User: How does this starting minibinder sit on its target, a STAS domain-containing protein from Alkalispirochaeta?

Target: MARAEIQDQDGVRTVVVRGGVTLGDADELYSLFGRALEQGAGTTLRVDTREMTFADLSFVQLLLALAREAASRSISLDMVSVAGDVLEEALRELGCTQFFRPSPGGGGGR

Starting binder: SSKEFLEKAKKKLESYREAVDEFEEKKPKSKRAKRLLEALKENLEFNEKKVEKAEEEGIEDPEPIRNLAAFLDQEELLDAIRKKLQ

Predicted complex (target, then binder):
Amino acid sequence: MARAEIQDQDGVRTVVVRGGVTLGDADELYSLFGRALEQGAGTTLRVDTREMTFADLSFVQLLLALAREAASRSISLDMVSVAGDVLEEALRELGCTQFFRPSPGGGGGR
Amino acid sequence: SSKEFLEKAKKKLESYREAVDEFEEKKPKSKRAKRLLEALKENLEFNEKKVEKAEEEGIEDPEPIRNLAAFLDQEELLDAIRKKLQ
């Protein structure tokens, strides 16, 4: 079961996702995403996936839906991930690597 | 409102179903593409049941249905998958 929480530090909200996300987790996790966006337009939401152990199609769909909802509310979405993690593998399998970028600078190495 | 979100969810679900049916009709060739199609079909069926339940029981809390409608709006993903199936 996935574990997710909202952290607020220095005016920046982060949703930290840990563990594995499967289809059965999607509704609850997206409700958490919705709550994370309620602080208002013009802020940045960070999504930290570095401690995830599994991601599949349902998680990629959740992120895409989150990105669309954030954009509709004028909220910048910032992904905190590392090259080679489960999110990058899922994005590569789906051909969606252009939609989400790894952590700053030298994450992927390639 | 709850009713507005339900109508949006139904429209997105229909669009999603049409795209999945199109992918299935193309009979994807690679093992990876077949696995992705199977996952898309499972997700579609799961969400079809959620919409059916919401219609039968009514909606007191609109947030789950609004979230479902946003979840089903996956045109960029479906387009990316179409390119893989060619």

Expert: All structures and binding effects here are model predictions, with no experiment behind them. The binder lies across a mostly helical surface. From its second helix, L36, A39 and L40 cover target L94 and L57, while R35 and K50 form salt bridges with target E93 and D27. From the third, N67 and A70 rest on target Y30, and F71 on target Q61 and L62. Loop residue D73 pairs with target R68, and L77 in the fourth helix meets target L57, Q61 and L64.

User: What does the substitution P62→E do in the first trial?

Expert: It ranks far better than the start and becomes the running best. Neither side chain at this third-helix position holds a steady target contact. Elsewhere, binder A70 gains a backbone hydrogen bond to target R68, and binder N43 leaves target L23. These shifts hardly explain so large a gain; replacing a rigid proline may help the helix settle.

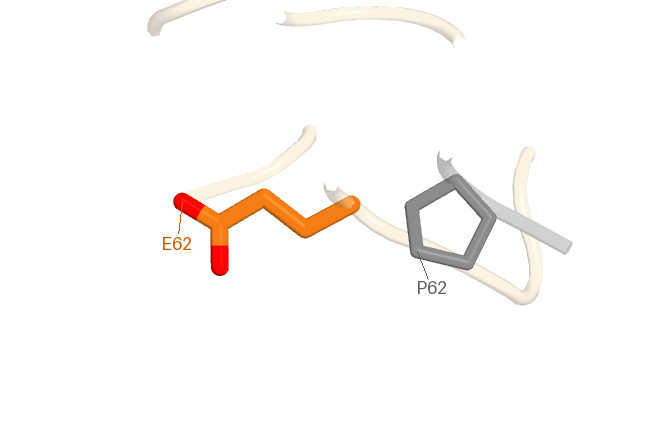
P62→E, with no target residue near enough to draw; close-ups show old side chains in gray, new ones in orange and target residues in blue. Throughout, dashed lines are the polar contacts of just the one model drawn; the text counts only contacts that most of the models share.

User: What about Y16→W + N67→A + F71→M?

Expert: The modelled interaction gets stronger, so all three carry forward. In the first helix, W16 trades tyrosine's hydrogen bond to target Q61 for packing against target L57. A67 still touches target Y30 but loses a backbone hydrogen bond to it. M71 leaves that ring, keeps target Q61 and L62, and adds target A26 and S58. Flexible methionine may fit this patch more closely, though no single substitution can be credited.

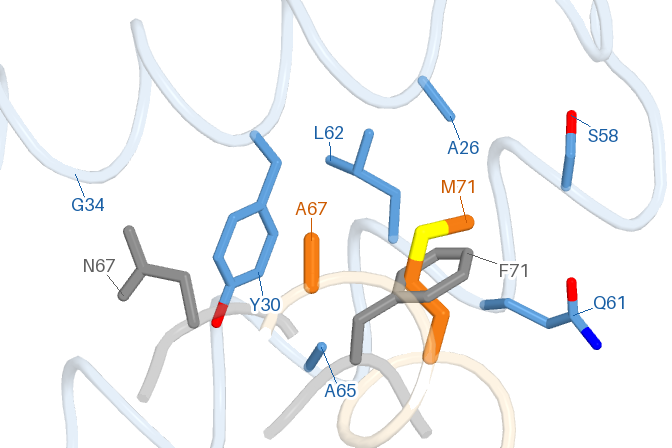
F71→M and N67→A among target A26, Y30, S58, Q61 and L62.

User: And E63→D + P64→R + L77→F?

Expert: This set ranks far worse than the running best. D63 keeps only a backbone hydrogen bond to target S31, while R64 gains a salt bridge with target D27. F77 exchanges target V60 for target L57. Binder W16 loses target L57, and binder M71 loses target S58 and Q61. The bulkier residues may disturb the neighboring packing, but their effects cannot be separated.

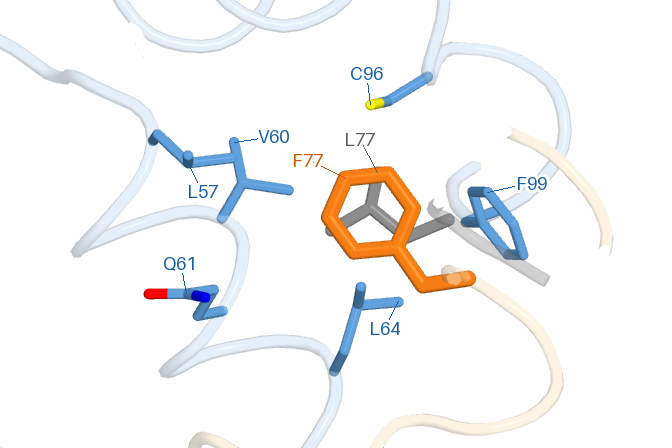
L77→F beside target L57, V60, L64, C96 and F99.

User: How does E63→Q + A70→S + L77→Q fare?

Expert: It is predicted to destabilize the complex greatly, and no reliable binding arrangement emerges. In the running best, E63 hydrogen-bonds to target S31, A70 lies against target Y30, and L77 nestles among target V60, L64, C96 and F99. Polar glutamine in that greasy pocket is a plausible cause, though it is not isolated.

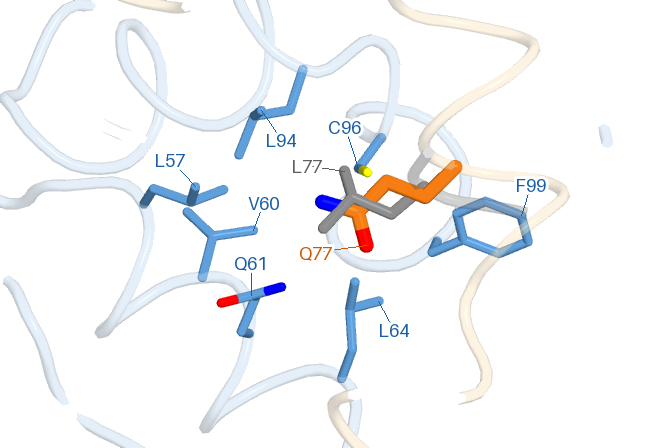
L77→Q with target V60, L64, C96 and F99.

User: What happens with E63→N alone?

Expert: The ranking is essentially unchanged, and E63 stays. The shorter asparagine gives up the hydrogen bond to target S31 and only grazes target D27, Y30 and S31. That bond, and the negative charge, appear dispensable.

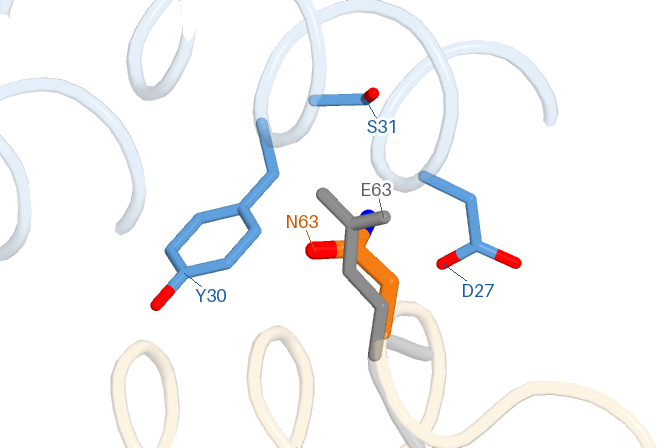
E63→N near target D27, Y30 and S31.

User: And F46→E, in the second helix?

Expert: The modelled interaction weakens. Phenylalanine covers target L23 and G24, whereas glutamate reaches only L23. A charged side chain is probably a poorer cover for this nonpolar spot.

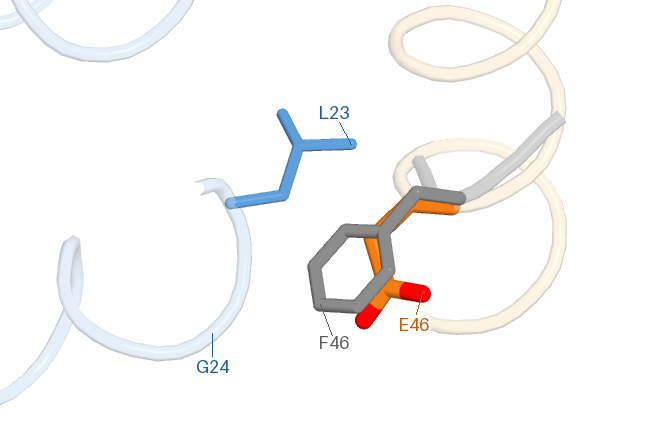
F46→E beside target L23 and G24.

User: What does K84→R do?

Expert: It ranks about level with the running best, so lysine remains. At this fourth-helix position, lysine touches target G95, and arginine adds target L94. Both are long and positively charged, and the extra contact brings no evident benefit.

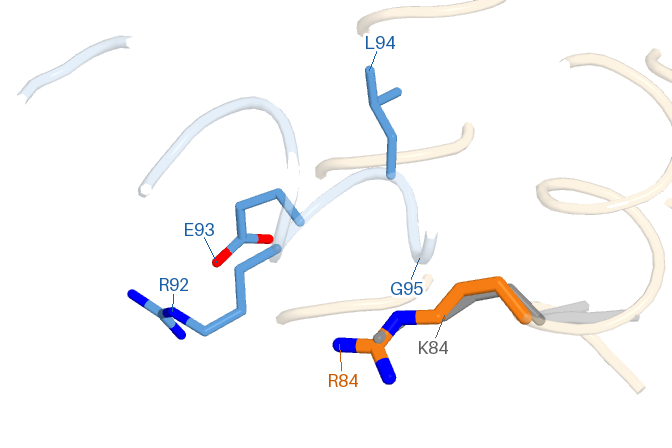
K84→R next to target L94 and G95.

User: How about L40→Y?

Expert: This trial ranks worse. Leucine only brushes target L57 in the running best, while tyrosine presses against both target L57 and L94. The added contacts do not explain the loss, though the larger ring may crowd the site or bury its hydroxyl unfavorably.

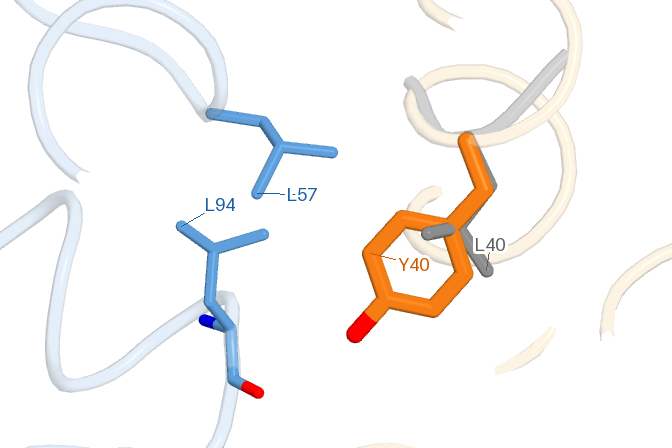
L40→Y with target L57 and L94.

User: What comes of R66→F + M71→S + L72→H?

Expert: The combination ranks far worse, and the model cannot place it with confidence. Beforehand, R66 and L72 make only glancing contact with target Y30 and Q61, respectively, while M71 packs against target A26, S58, Q61 and L62. Small, polar serine could leave that patch unfilled, but either other substitution may contribute.

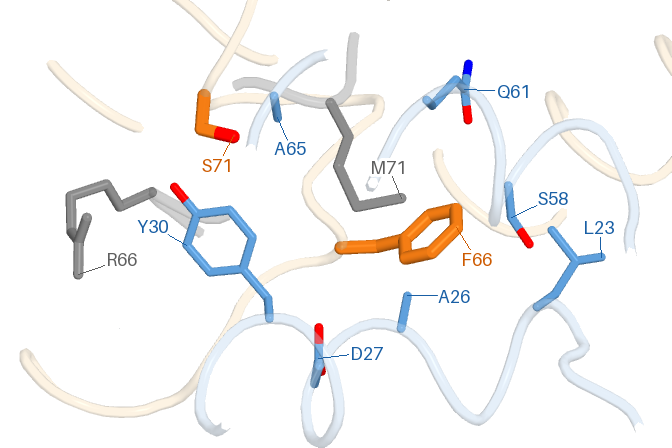
M71→S and R66→F, overlaid on the earlier design's pose, near target A26, Y30, S58 and Q61.

User: And R32→F?

Expert: A large destabilization of the complex is predicted. Arginine, in the second helix, donates a hydrogen bond to the backbone of target R92, whereas phenylalanine simply leans on target E93. Losing both a donor and a positive charge beside that acidic residue probably costs more than the ring returns.

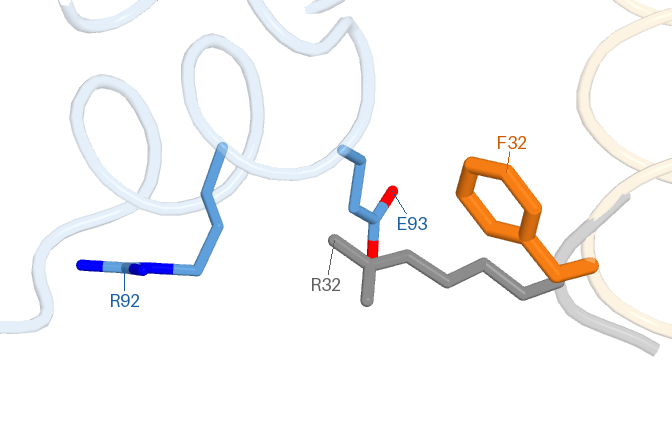
R32→F beside target R92 and E93.

User: What is the effect of L72→D?

Expert: The modelled interaction becomes much weaker, with no dependable placement on the target. Leucine scarcely touches target Q61, so direct contact does not account for this. It may instead support the binder's own fold at the end of the third helix, a job that short, charged aspartate would do poorly.

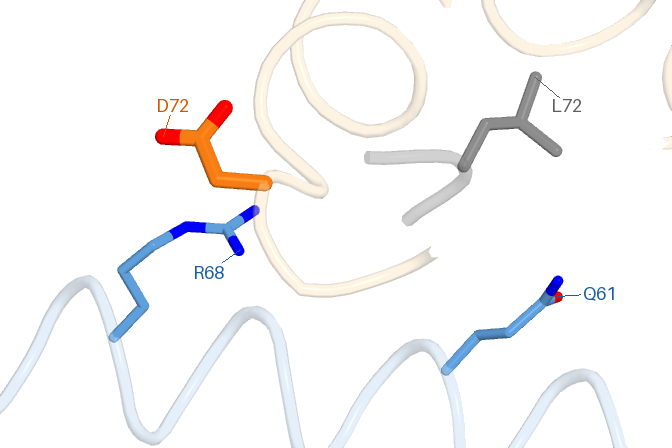
L72→D, overlaid on the earlier design's pose, near target Q61 and R68.

User: What about R32→E + F46→L + L77→Q?

Expert: Together they rank far worse, leaving the binder's position uncertain. The original side chains supply a hydrogen bond to target R92, cover for target L23 and G24, and packing in the pocket by target F99. E32 could repel target E93, and Q77 again puts a polar group at a nonpolar site, but the blame cannot be divided.

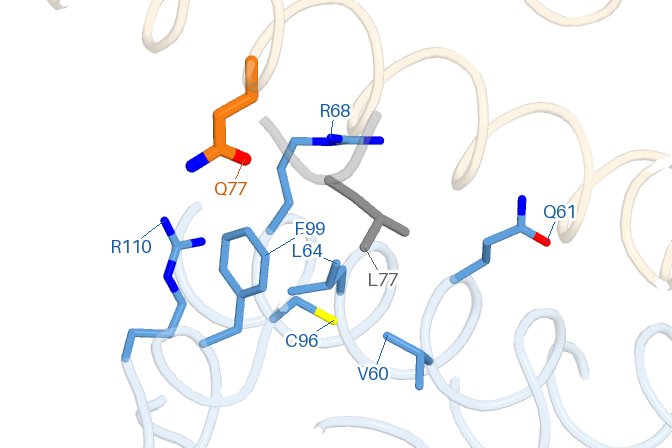
L77→Q, overlaid on the earlier design's pose, with target V60, L64, C96 and F99.

User: How does the loop substitution Q74→T turn out?

Expert: It is predicted to destabilize the complex. Both side chains touch target L64. Nearby, binder L77 gains target L57 and L94, while binder A80 loses target F99. The contacts give no clear cause, though branched threonine might alter the loop and shift the fourth helix.

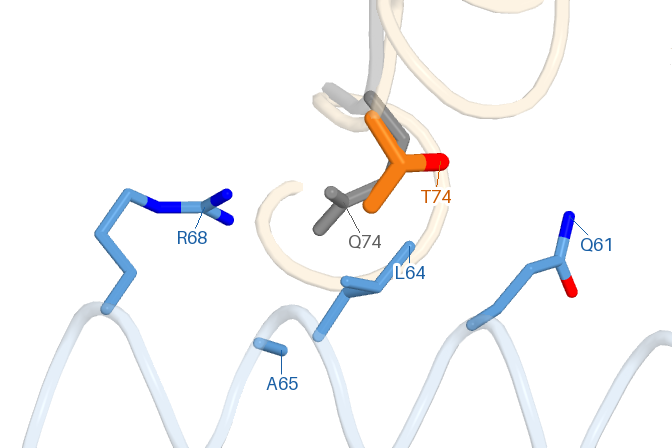
Q74→T near target Q61, L64, A65 and R68.

User: And R32→Y?

Expert: It ranks worse than the running best. Tyrosine packs against target E93 and hydrogen-bonds to its backbone, replacing arginine's bond to target R92. Its hydroxyl may explain why it suffers less than phenylalanine, but neither ring supplies a positive charge.

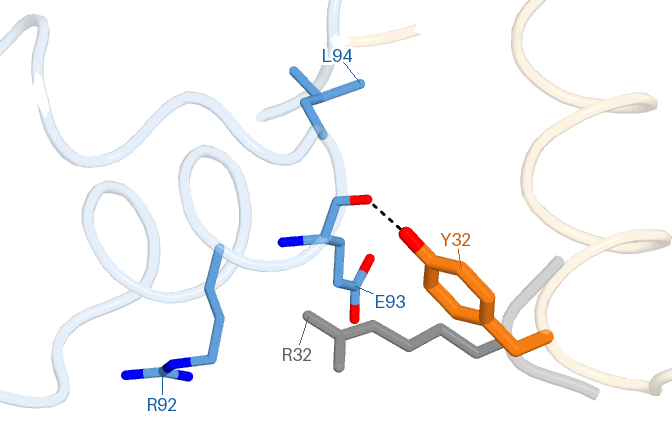
R32→Y beside target R92, E93 and L94.

User: What does N47→H do?

Expert: The complex is predicted to be more stable, and this becomes the running best. Asparagine has no steady target contact from this second-helix position, and histidine only skims target L23 and Q61. However, binder E63 and R66 now pack against target Y30, and binder M71 gains a backbone hydrogen bond to target Q61, while binder N43 leaves target L23. The benefit may be indirect, through better seating of the third helix.

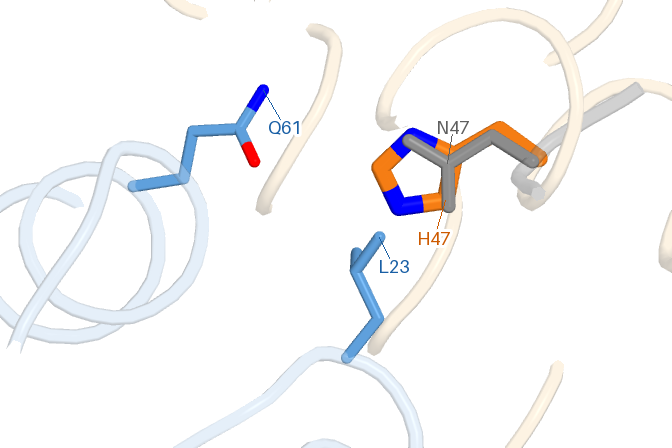
N47→H near target L23 and Q61.

User: And A70→L?

Expert: The modelled interaction gets weaker, so alanine stays. Alanine sits against target Y30, whereas leucine contacts target A65 instead. Binder R66 exchanges target Y30 for a salt bridge with target E69, and binder E63 and P64 lose a hydrogen bond to target S31 and packing on target D27, respectively. The larger side chain seems to nudge the third helix out of place.

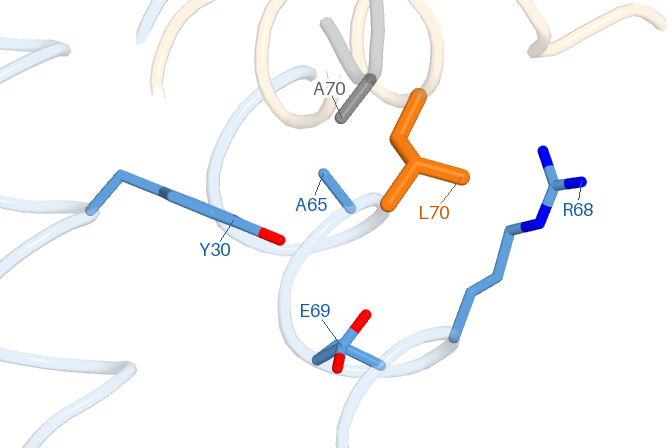
A70→L among target Y30, A65, R68 and E69.

User: Which design comes out best overall, and what does this target want?

Expert: The best carries Y16→W + N47→H + P62→E + N67→A + F71→M. It ranks far better than the start, and its interface is predicted with confidence.

Final binder: SSKEFLEKAKKKLESWREAVDEFEEKKPKSKRAKRLLEALKENLEFHEKKVEKAEEEGIEDEEPIRALAAMLDQEELLDAIRKKLQ

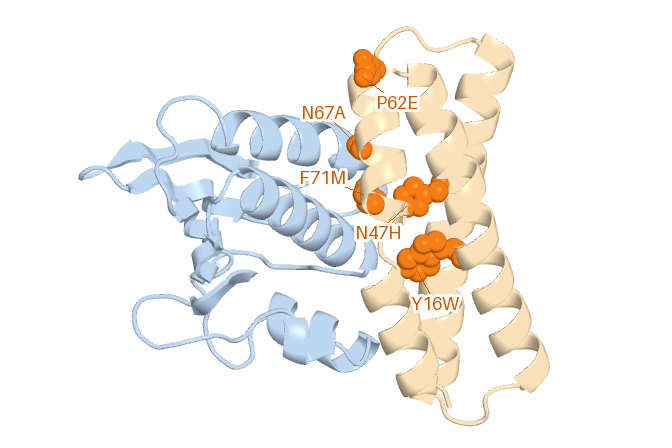
The whole final complex, with the target in pale blue, the binder in pale orange and side chains that differ from the start as orange spheres.

The predictions favor a largely nonpolar center. Binder W16 covers target L57, M71 spans target A26, S58, Q61 and L62, and L77 fills the pocket lined by target V60, L64, C96 and F99, although these positions change only in combinations. Binder F46 suits target L23 better than glutamate does, and small A70 suits target Y30 better than leucine.

Around that center, the preferred design pairs opposite charges: binder R32 and R35 with target E93, K50 with target D27, and D73 with target R68. The predictions also favor E62, H47 and L72 in the binder despite little direct contact, while positions 63 and 84 tolerate asparagine and arginine, respectively. They argue against aromatic rings at binder position 32, extra bulk at 40 or 70, acidic side chains at 46 or 72, threonine at 74 and, less certainly, polar residues at 71 or 77.